# Nanobody design review: a leotiomyceta bromodomain protein

The target is a bromodomain-containing protein from leotiomyceta, possibly a single domain of it.

Target sequence: MRMASVDDLMRSNLEWKNGVKPIDALTVPAIRASGWSPAMDELARQPRHGPNYNQLLHLLNDMQNHASAWPFLIPVNKDDVADYYDVIKEPMDLSTMEVKLEADQYATPEDFTRDAKLVFDNCRKYNNETTPYAKSANKLEKFMWAQIKAIPEWSHLEP

Starting nanobody, numbered sequentially along the chain: QVQLVESGGGLVQAGGSLRLSCAASGFTVSDYINWWYRQAPGKEREWVAAIMGEKDRTWYADSVKGRFTISRDNAKNTVYLQMNSLKPEDTAVYYCNVSRNPYPDSKGAYWGQGTQVTVSA

This is the structural model for those sequences.
Amino acid sequence: MRMASVDDLMRSNLEWKNGVKPIDALTVPAIRASGWSPAMDELARQPRHGPNYNQLLHLLNDMQNHASAWPFLIPVNKDDVADYYDVIKEPMDLSTMEVKLEADQYATPEDFTRDAKLVFDNCRKYNNETTPYAKSANKLEKFMWAQIKAIPEWSHLEP
Amino acid sequence: QVQLVESGGGLVQAGGSLRLSCAASGFTVSDYINWWYRQAPGKEREWVAAIMGEKDRTWYADSVKGRFTISRDNAKNTVYLQMNSLKPEDTAVYYCNVSRNPYPDSKGAYWGQGTQVTVSA
């Protein structure tokens, strides 16, 4: 259990939570007077997240490492595929989902699968069904649901 | 001008190894997703491996996973494909590709000329 301490408050203040960076507070004596230590700074960098975080992170990492993930790893670049955002009104990709997961924006596994469906549905909307992109979406979606079904707490979720 | 030049292909016996290089000029490889594709005679071009980002996150086609390793040397602006435990089925022309998005045929994607890999029984 981590106890609230001057080091915890100092670490929170040194993190970029409210636009204040540690380098703007360059007074070493003030930092030491607060009781801050390097060990406490390392502990403050550990994520604190909701109850589904570890399972969702594991699922997301498995999806990102899947052989069929390559079309979905980053957002489509609008400068390179200009008409994409005219067709796709709710873009989504696995890197954006990772940012959202780290920001605790997936309160339920359903919130996660809703974004995942955007990834797959957008791909099939923009791309012909015979393309490698659409085929990859089908494979990765099947993989995701197989992984979810294997989790007893989530086995009630449906496509 | 933007250019990708593959090298390192050749003839090798089954079970052998080759290392392909993709040297880039006119742009910085780390700003892009870096891909290897291959095309066997009479078959469609297929994806083999990819590398992206500062952490060198990598992906592999199932047919090569565990045998091939993609890597990148940013100081030399070069992408590599280490191919181990080669099989006759790996015989193909290998292409490198760079793009800022997952669609290699899009504007801003670049292809190399290809290098032949032939694996004899």

All structures and binding outcomes here come from computer modelling, and none has been measured.

## 1. Positions 33 and 52

The first step changes isoleucine 33 to threonine in CDR1 and methionine 52 to leucine in CDR2, and predicted affinity increases. The starting nanobody has no reliable modelled placement, whereas now both Thr33 and Leu52 rest against target Ile74. Threonine's methyl group and leucine's branched chain can each suit that hydrophobic residue, but their contributions cannot be separated. This variant becomes the parent sequence.

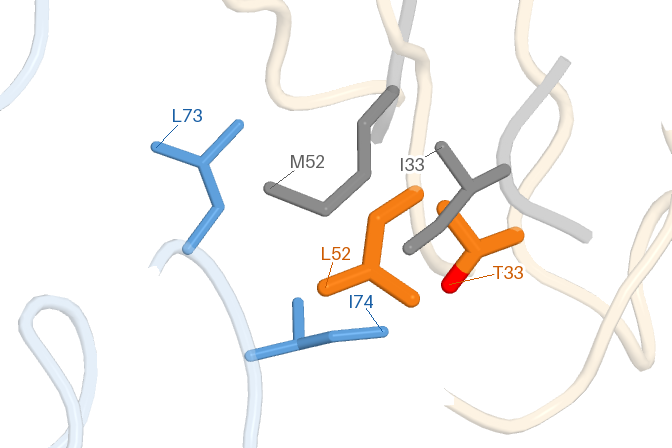
Binder isoleucine 33 to threonine and methionine 52 to leucine near target Leu73 and Ile74, with old side chains gray, new ones orange and target residues blue. Only one of the repeated predictions is pictured each time, with dashes for its possible hydrogen bonds; some don't hold up in repeat predictions, and the text doesn't count them.

## 2. Position 33

Changing threonine 33 to phenylalanine is predicted to be damaging. Thr33 lies against target Ile74, while the variant has no dependable binding geometry. A ring might seem a natural partner for isoleucine, but it probably needs more room than this spot offers. Thr33 stays.

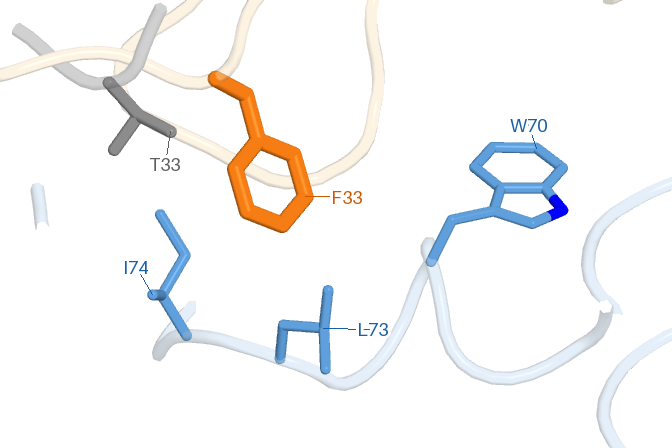
Binder threonine 33 to phenylalanine, with target Trp70, Leu73 and Ile74.

## 3. Position 55

With lysine 55 to arginine in CDR2, computed binding goes up sharply. Neither side chain touches the target consistently, and the differences appear elsewhere. Binder Trp35 gains contact with target Leu73, and binder Trp59 with target Ile74. Meanwhile, binder Leu52 leaves target Ile74, binder Tyr103 leaves target Val76, and binder Arg100 loses its salt bridge to target Asp80.

Better hydrophobic burial by the tryptophans may outweigh those losses, though the contacts do not reveal how Arg55 brings this about. The edit joins the parent sequence.

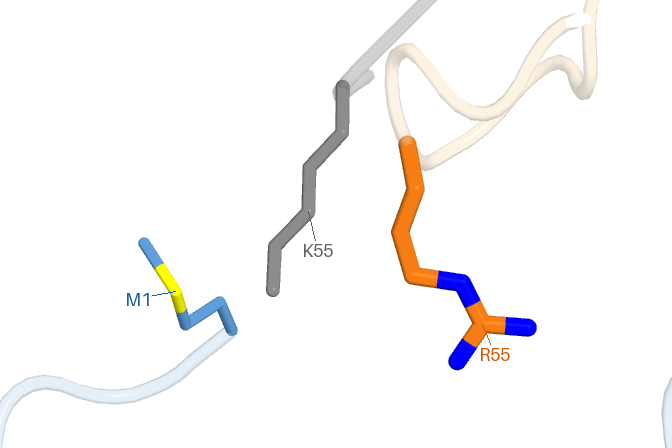
Binder lysine 55 to arginine, with target Met1.

## 4. Position 103

The variant carrying tyrosine 103 to histidine in CDR3 is expected to be a weaker binder. Tyr103 nestles against target Tyr126 and Tyr133 and hydrogen bonds to target Asn127. Of these partners, histidine keeps only Tyr133, probably because its reach is shorter. Binder Asn101 also trades its contact with target Val76 for hydrogen bonds to target Asp80 and the Asn77 backbone, which apparently do not compensate. The parent sequence keeps Tyr103.

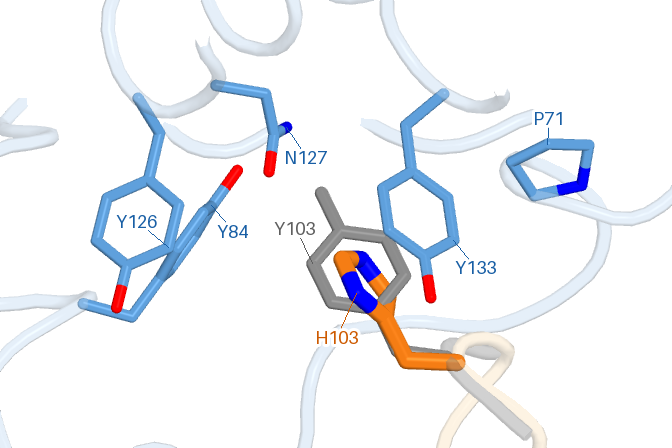
Binder tyrosine 103 to histidine, with target Tyr126, Asn127 and Tyr133 among the residues drawn.

## 5. Position 101

Asparagine 101 to valine in CDR3 causes a large decrease in predicted affinity. Asn101 sits against target Val76, Asn77 and Val81, but the variant cannot be placed with confidence. Despite the two target valines nearby, this site may need a polar side chain, or valine's branching near the backbone may disturb the binder loop. The edit is dropped.

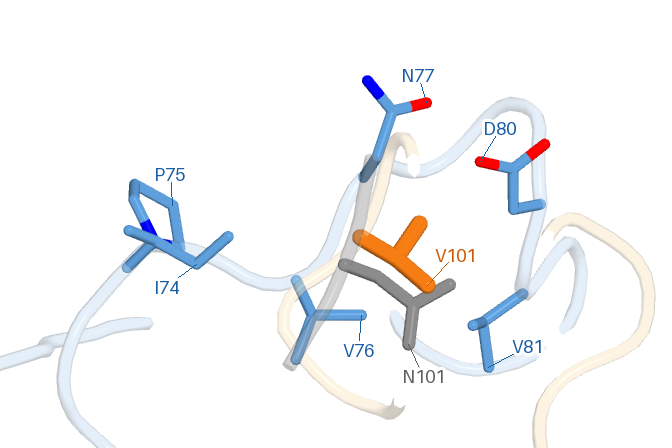
Binder asparagine 101 to valine, laid onto the earlier pose beside target Val76, Asn77, Asp80 and Val81.

## 6. Position 54

Changing glutamate 54 to aspartate in CDR2 is predicted to be advantageous. The edit shortens the side chain while keeping its charge, and neither version has a lasting target contact. Over in CDR3, binder Arg100 regains its salt bridge with target Asp80. That pairing could account for the gain, although its link to position 54 is unclear. Asp54 is carried forward.

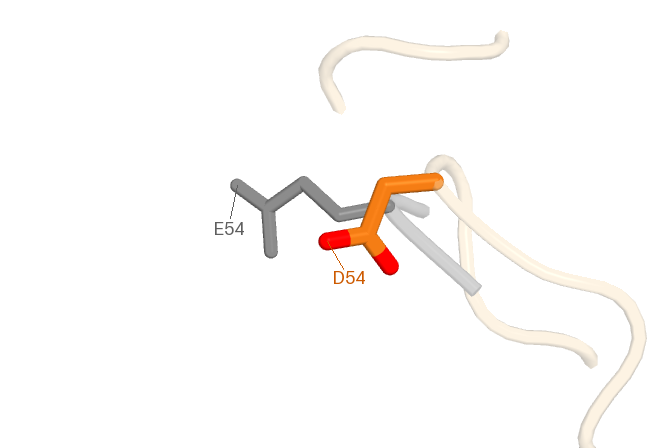
Binder glutamate 54 to aspartate, with no target residue close enough to be drawn.

## 7. Positions 103 and 108

This step pairs tyrosine 103 to serine with glycine 108 to tyrosine, both in CDR3, and computed binding goes down steeply. In the parent sequence, Tyr103 engages target Tyr126, Asn127 and Tyr133, while Gly108 just grazes target Asp80. The variant has no reliable placement. Serine removes the aromatic ring, and replacing glycine adds bulk and restricts the backbone, so either edit could be responsible. Neither is kept.

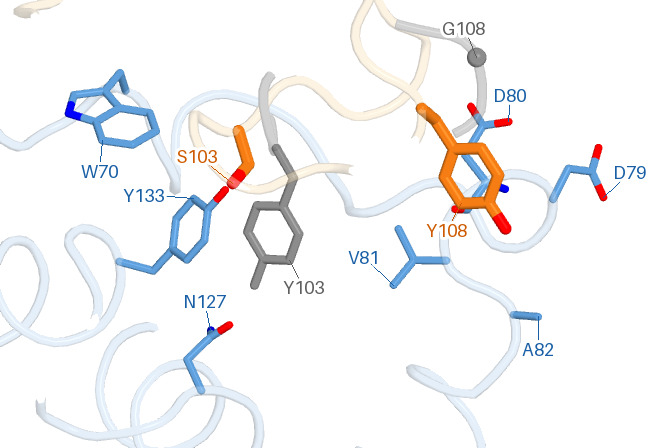
Binder tyrosine 103 to serine and glycine 108 to tyrosine, laid onto the earlier pose with target residues including Asp80, Asn127 and Tyr133.

## 8. Positions 102 and 106

Together, proline 102 to lysine and serine 106 to asparagine in CDR3 are predicted to be severely damaging. Pro102 fits against target Pro71, Ile74 and Val76, whereas Ser106 only brushes target Asp80. After the edits, the modelled binding geometry is uncertain. A long, charged lysine seems ill suited to that nonpolar patch, but this step cannot separate its effect from that of Asn106. Both edits are discarded.

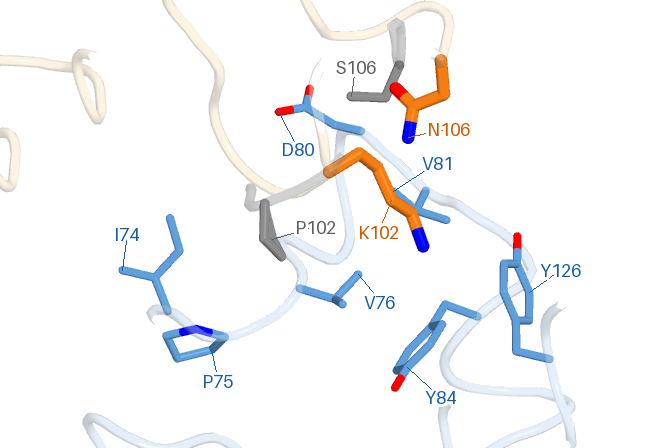
Binder proline 102 to lysine and serine 106 to asparagine, laid onto the earlier pose near target Ile74, Val76 and Asp80.

## 9. Position 107

Lysine 107 to tyrosine in CDR3 is predicted to be tolerated, with essentially no change in binding. Lys107 makes only glancing contact with target Asp80, and tyrosine similarly skims target Asp79 and Asp80. The position appears peripheral, and its positive charge seems to add little despite the acidic neighbors. With nothing gained, the parent sequence retains Lys107.

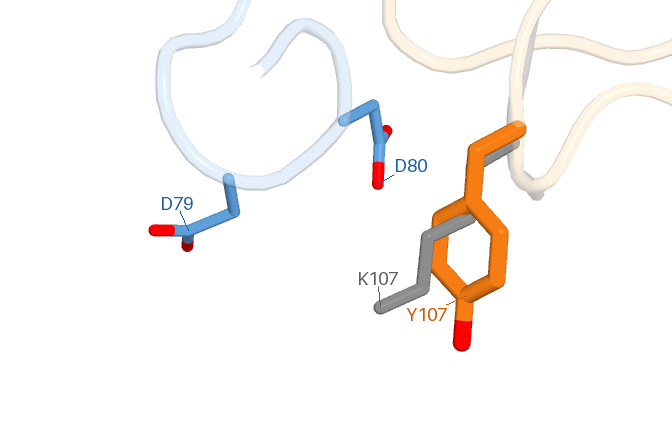
Binder lysine 107 to tyrosine, with target Asp79 and Asp80.

## 10. Position 101

Predicted affinity is about the same after changing asparagine 101 to aspartate. Both residues lie against target Val76 and Asn77. Aspartate brings a like charge close to target Asp80, while binder Tyr103 picks up contact with target Val76, and these effects may offset each other. Set beside the valine result, this suggests that asparagine's shape or polarity matters more than its neutrality. Asn101 stays.

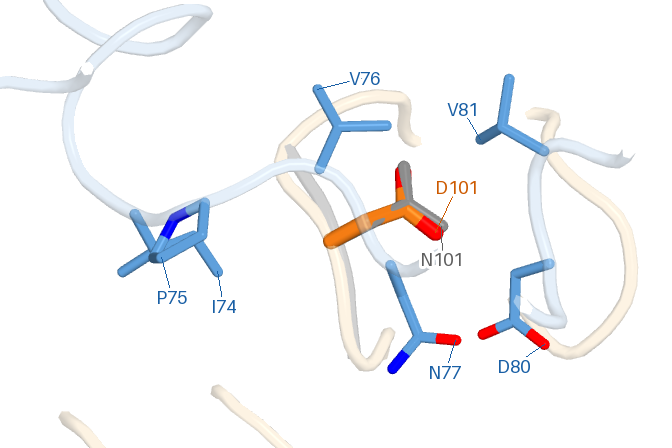
Binder asparagine 101 to aspartate, with target Val76, Asn77 and Asp80 among the residues drawn.

## 11. Position 33

With threonine 33 to tyrosine, the nanobody is expected to be a much weaker binder. The parent's contact between Thr33 and target Ile74 gives way to a complex with no trustworthy arrangement. Tyrosine offers a hydroxyl, as threonine does, yet it loses ground as phenylalanine did, which points to ring size as the likely problem. The edit is not kept.

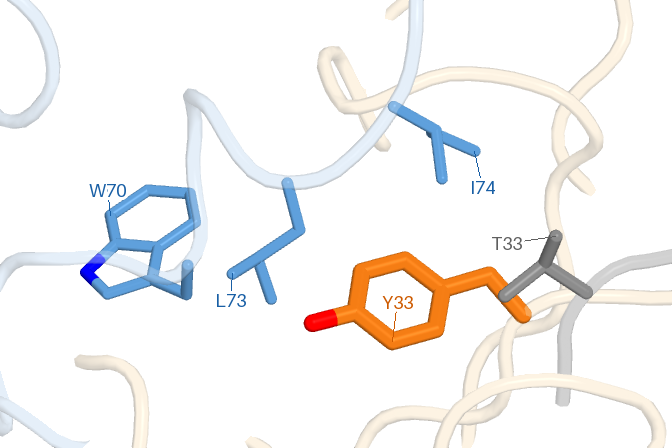
Binder threonine 33 to tyrosine, with target Trp70, Leu73 and Ile74.

## 12. Positions 33 and 100

Combining threonine 33 to asparagine in CDR1 with arginine 100 to proline in CDR3 makes computed binding go down sharply. Beforehand, Thr33 meets target Ile74, and Arg100 leans on target Asn77 while forming a salt bridge with target Asp80. Afterward, no placement is convincing. Asparagine lacks threonine's methyl group, and proline removes the charge and constrains the loop, so the cause could be either edit or both. The parent sequence is unchanged.

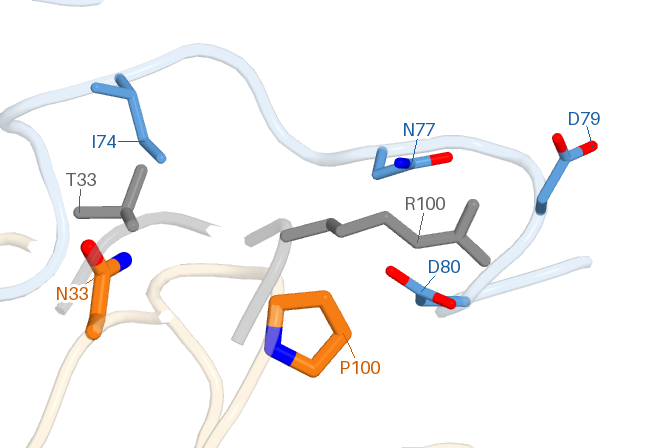
Binder threonine 33 to asparagine and arginine 100 to proline, with target Ile74, Asn77, Asp79 and Asp80.

## 13. Position 57

Arginine 57 to isoleucine in CDR2 is predicted to be highly damaging. Arg57 hydrogen bonds to target Gln64 and forms a salt bridge with target Glu98. Isoleucine can do neither and instead lies against target Lys17, while binder Tyr103 gains packing against target Asn127. The switch of partners suggests that the nanobody shifts once it loses this polar anchor. Arg57 is retained.

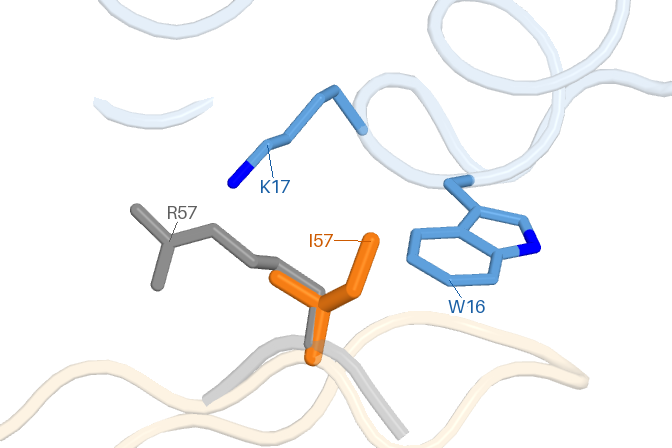
Binder arginine 57 to isoleucine, with the old binder laid onto the new pose beside target Trp16 and Lys17.

## 14. Position 102

Predicted affinity decreases greatly with proline 102 to asparagine. Proline contacts target Pro71, Ile74 and Val76. Asparagine keeps the first two, hydrogen bonds to their backbones and reaches target Phe72, but loses Val76. New hydrogen bonds need not be a net gain, since polar groups must shed water to form them. Proline's rigid, nonpolar ring probably suits this site better, and it stays.

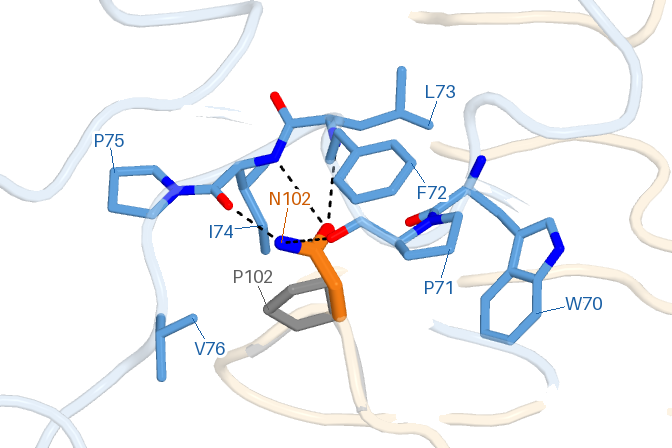
Binder proline 102 to asparagine, with target Pro71, Phe72, Ile74 and Val76 among the residues drawn.

## 15. Position 50

Alanine 50 to isoleucine in CDR2 brings a large drop in computed binding. Both residues make only marginal contact with target Leu73, so the extra bulk earns no better fit. Binder Trp59 loses its contact with target Ile74, although binder Asn101 gains a hydrogen bond to the target Asn77 backbone. Isoleucine may crowd its neighbors and unsettle the tryptophan. The parent sequence keeps Ala50.

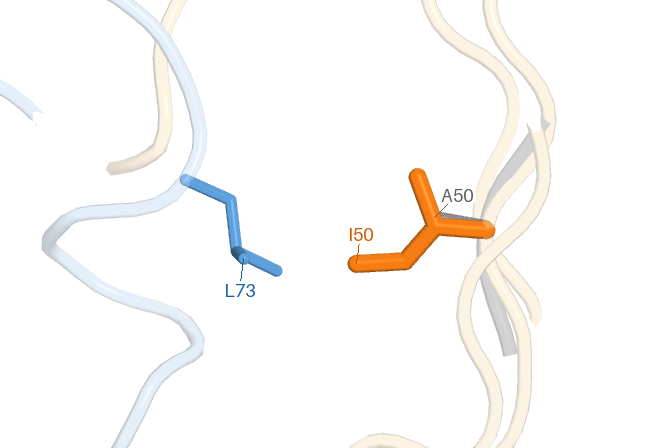
Binder alanine 50 to isoleucine, with the old binder laid onto the new pose beside target Leu73.

## 16. Positions 103 and 106

A variant with both tyrosine 103 to valine and serine 106 to valine is expected to be a far weaker binder. Where Tyr103 engages target Tyr126, Asn127 and Tyr133, valine only grazes Tyr133. Position 106 loses its faint contact with target Asp80, and binder Trp35 comes away from target Leu73 and Ile74. The result fits the histidine evidence that tyrosine matters at 103, though Val106 may contribute. Neither edit is adopted.

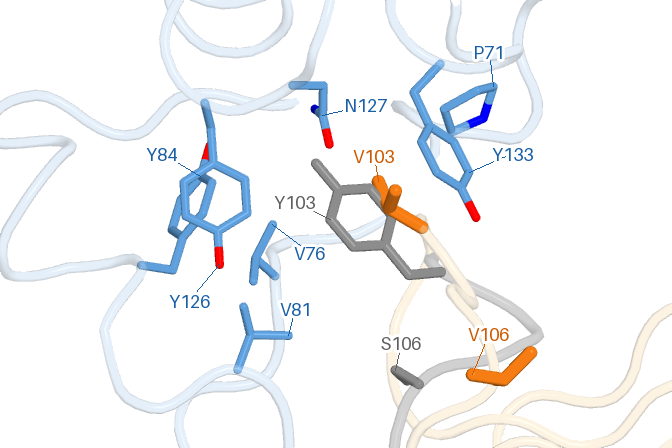
Binder tyrosine 103 to valine and serine 106 to valine, with target residues including Tyr126, Asn127 and Tyr133.

## 17. Position 102

Changing proline 102 to isoleucine makes computed binding go down steeply. Proline's fit against target Pro71, Ile74 and Val76 is replaced by an uncertain placement, so hydrophobicity alone seems insufficient. With asparagine also predicted to be damaging, as is the pair containing lysine, the likely requirement is proline's compact shape or its hold on the CDR3 backbone. Pro102 stays.

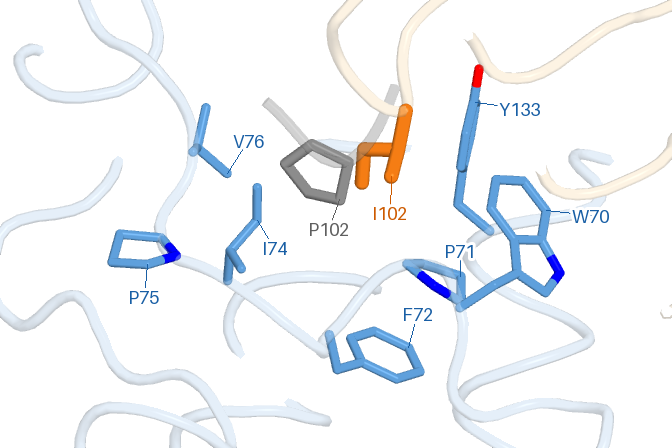
Binder proline 102 to isoleucine, with target Pro71, Ile74 and Val76 among the residues drawn.

## The best design and what the target wants

The best design is the parent sequence from step 6, which has a confidently modelled interface and is expected to be a much stronger binder than the start. It carries isoleucine 33 to threonine, methionine 52 to leucine, glutamate 54 to aspartate and lysine 55 to arginine.

Final sequence: QVQLVESGGGLVQAGGSLRLSCAASGFTVSDYTNWWYRQAPGKEREWVAAILGDRDRTWYADSVKGRFTISRDNAKNTVYLQMNSLKPEDTAVYYCNVSRNPYPDSKGAYWGQGTQVTVSA

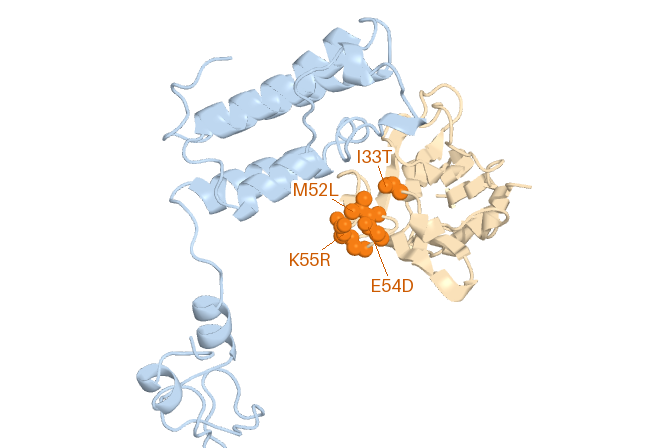
The whole final complex, with the target pale blue, the binder pale orange and the side chains that differ from the start as orange spheres.

The predictions favor covering the target's hydrophobic loop from Trp70 to Val76. Binder Trp35, Tyr37, Trp47 and Pro104 meet target Trp70, while binder Trp35, Trp47 and Trp59 cover target Leu73, although none of these binder residues is edited here. A small threonine at binder position 33 suits target Ile74, and proline at 102 fits target Pro71, Ile74 and Val76. Tyrosine at 103 supplies both a ring for target Tyr126 and Tyr133 and a hydrogen bond for target Asn127.

Around that core, the predictions favor binder Arg57 for target Gln64 and Glu98, and asparagine or aspartate at binder position 101 beside target Val76 and Asn77. Binder Arg100 pairs with target Asp80 but is never edited alone, and framework Asp62 and Lys65 meet target Asn65. Binder Asp54 and Arg55 are favored without steady contacts of their own, while position 107 accepts lysine or tyrosine.

The predictions argue against aromatic rings at binder position 33, added bulk at 50, loss of the arginine at 57, valine at 101, and replacing Pro102 or Tyr103.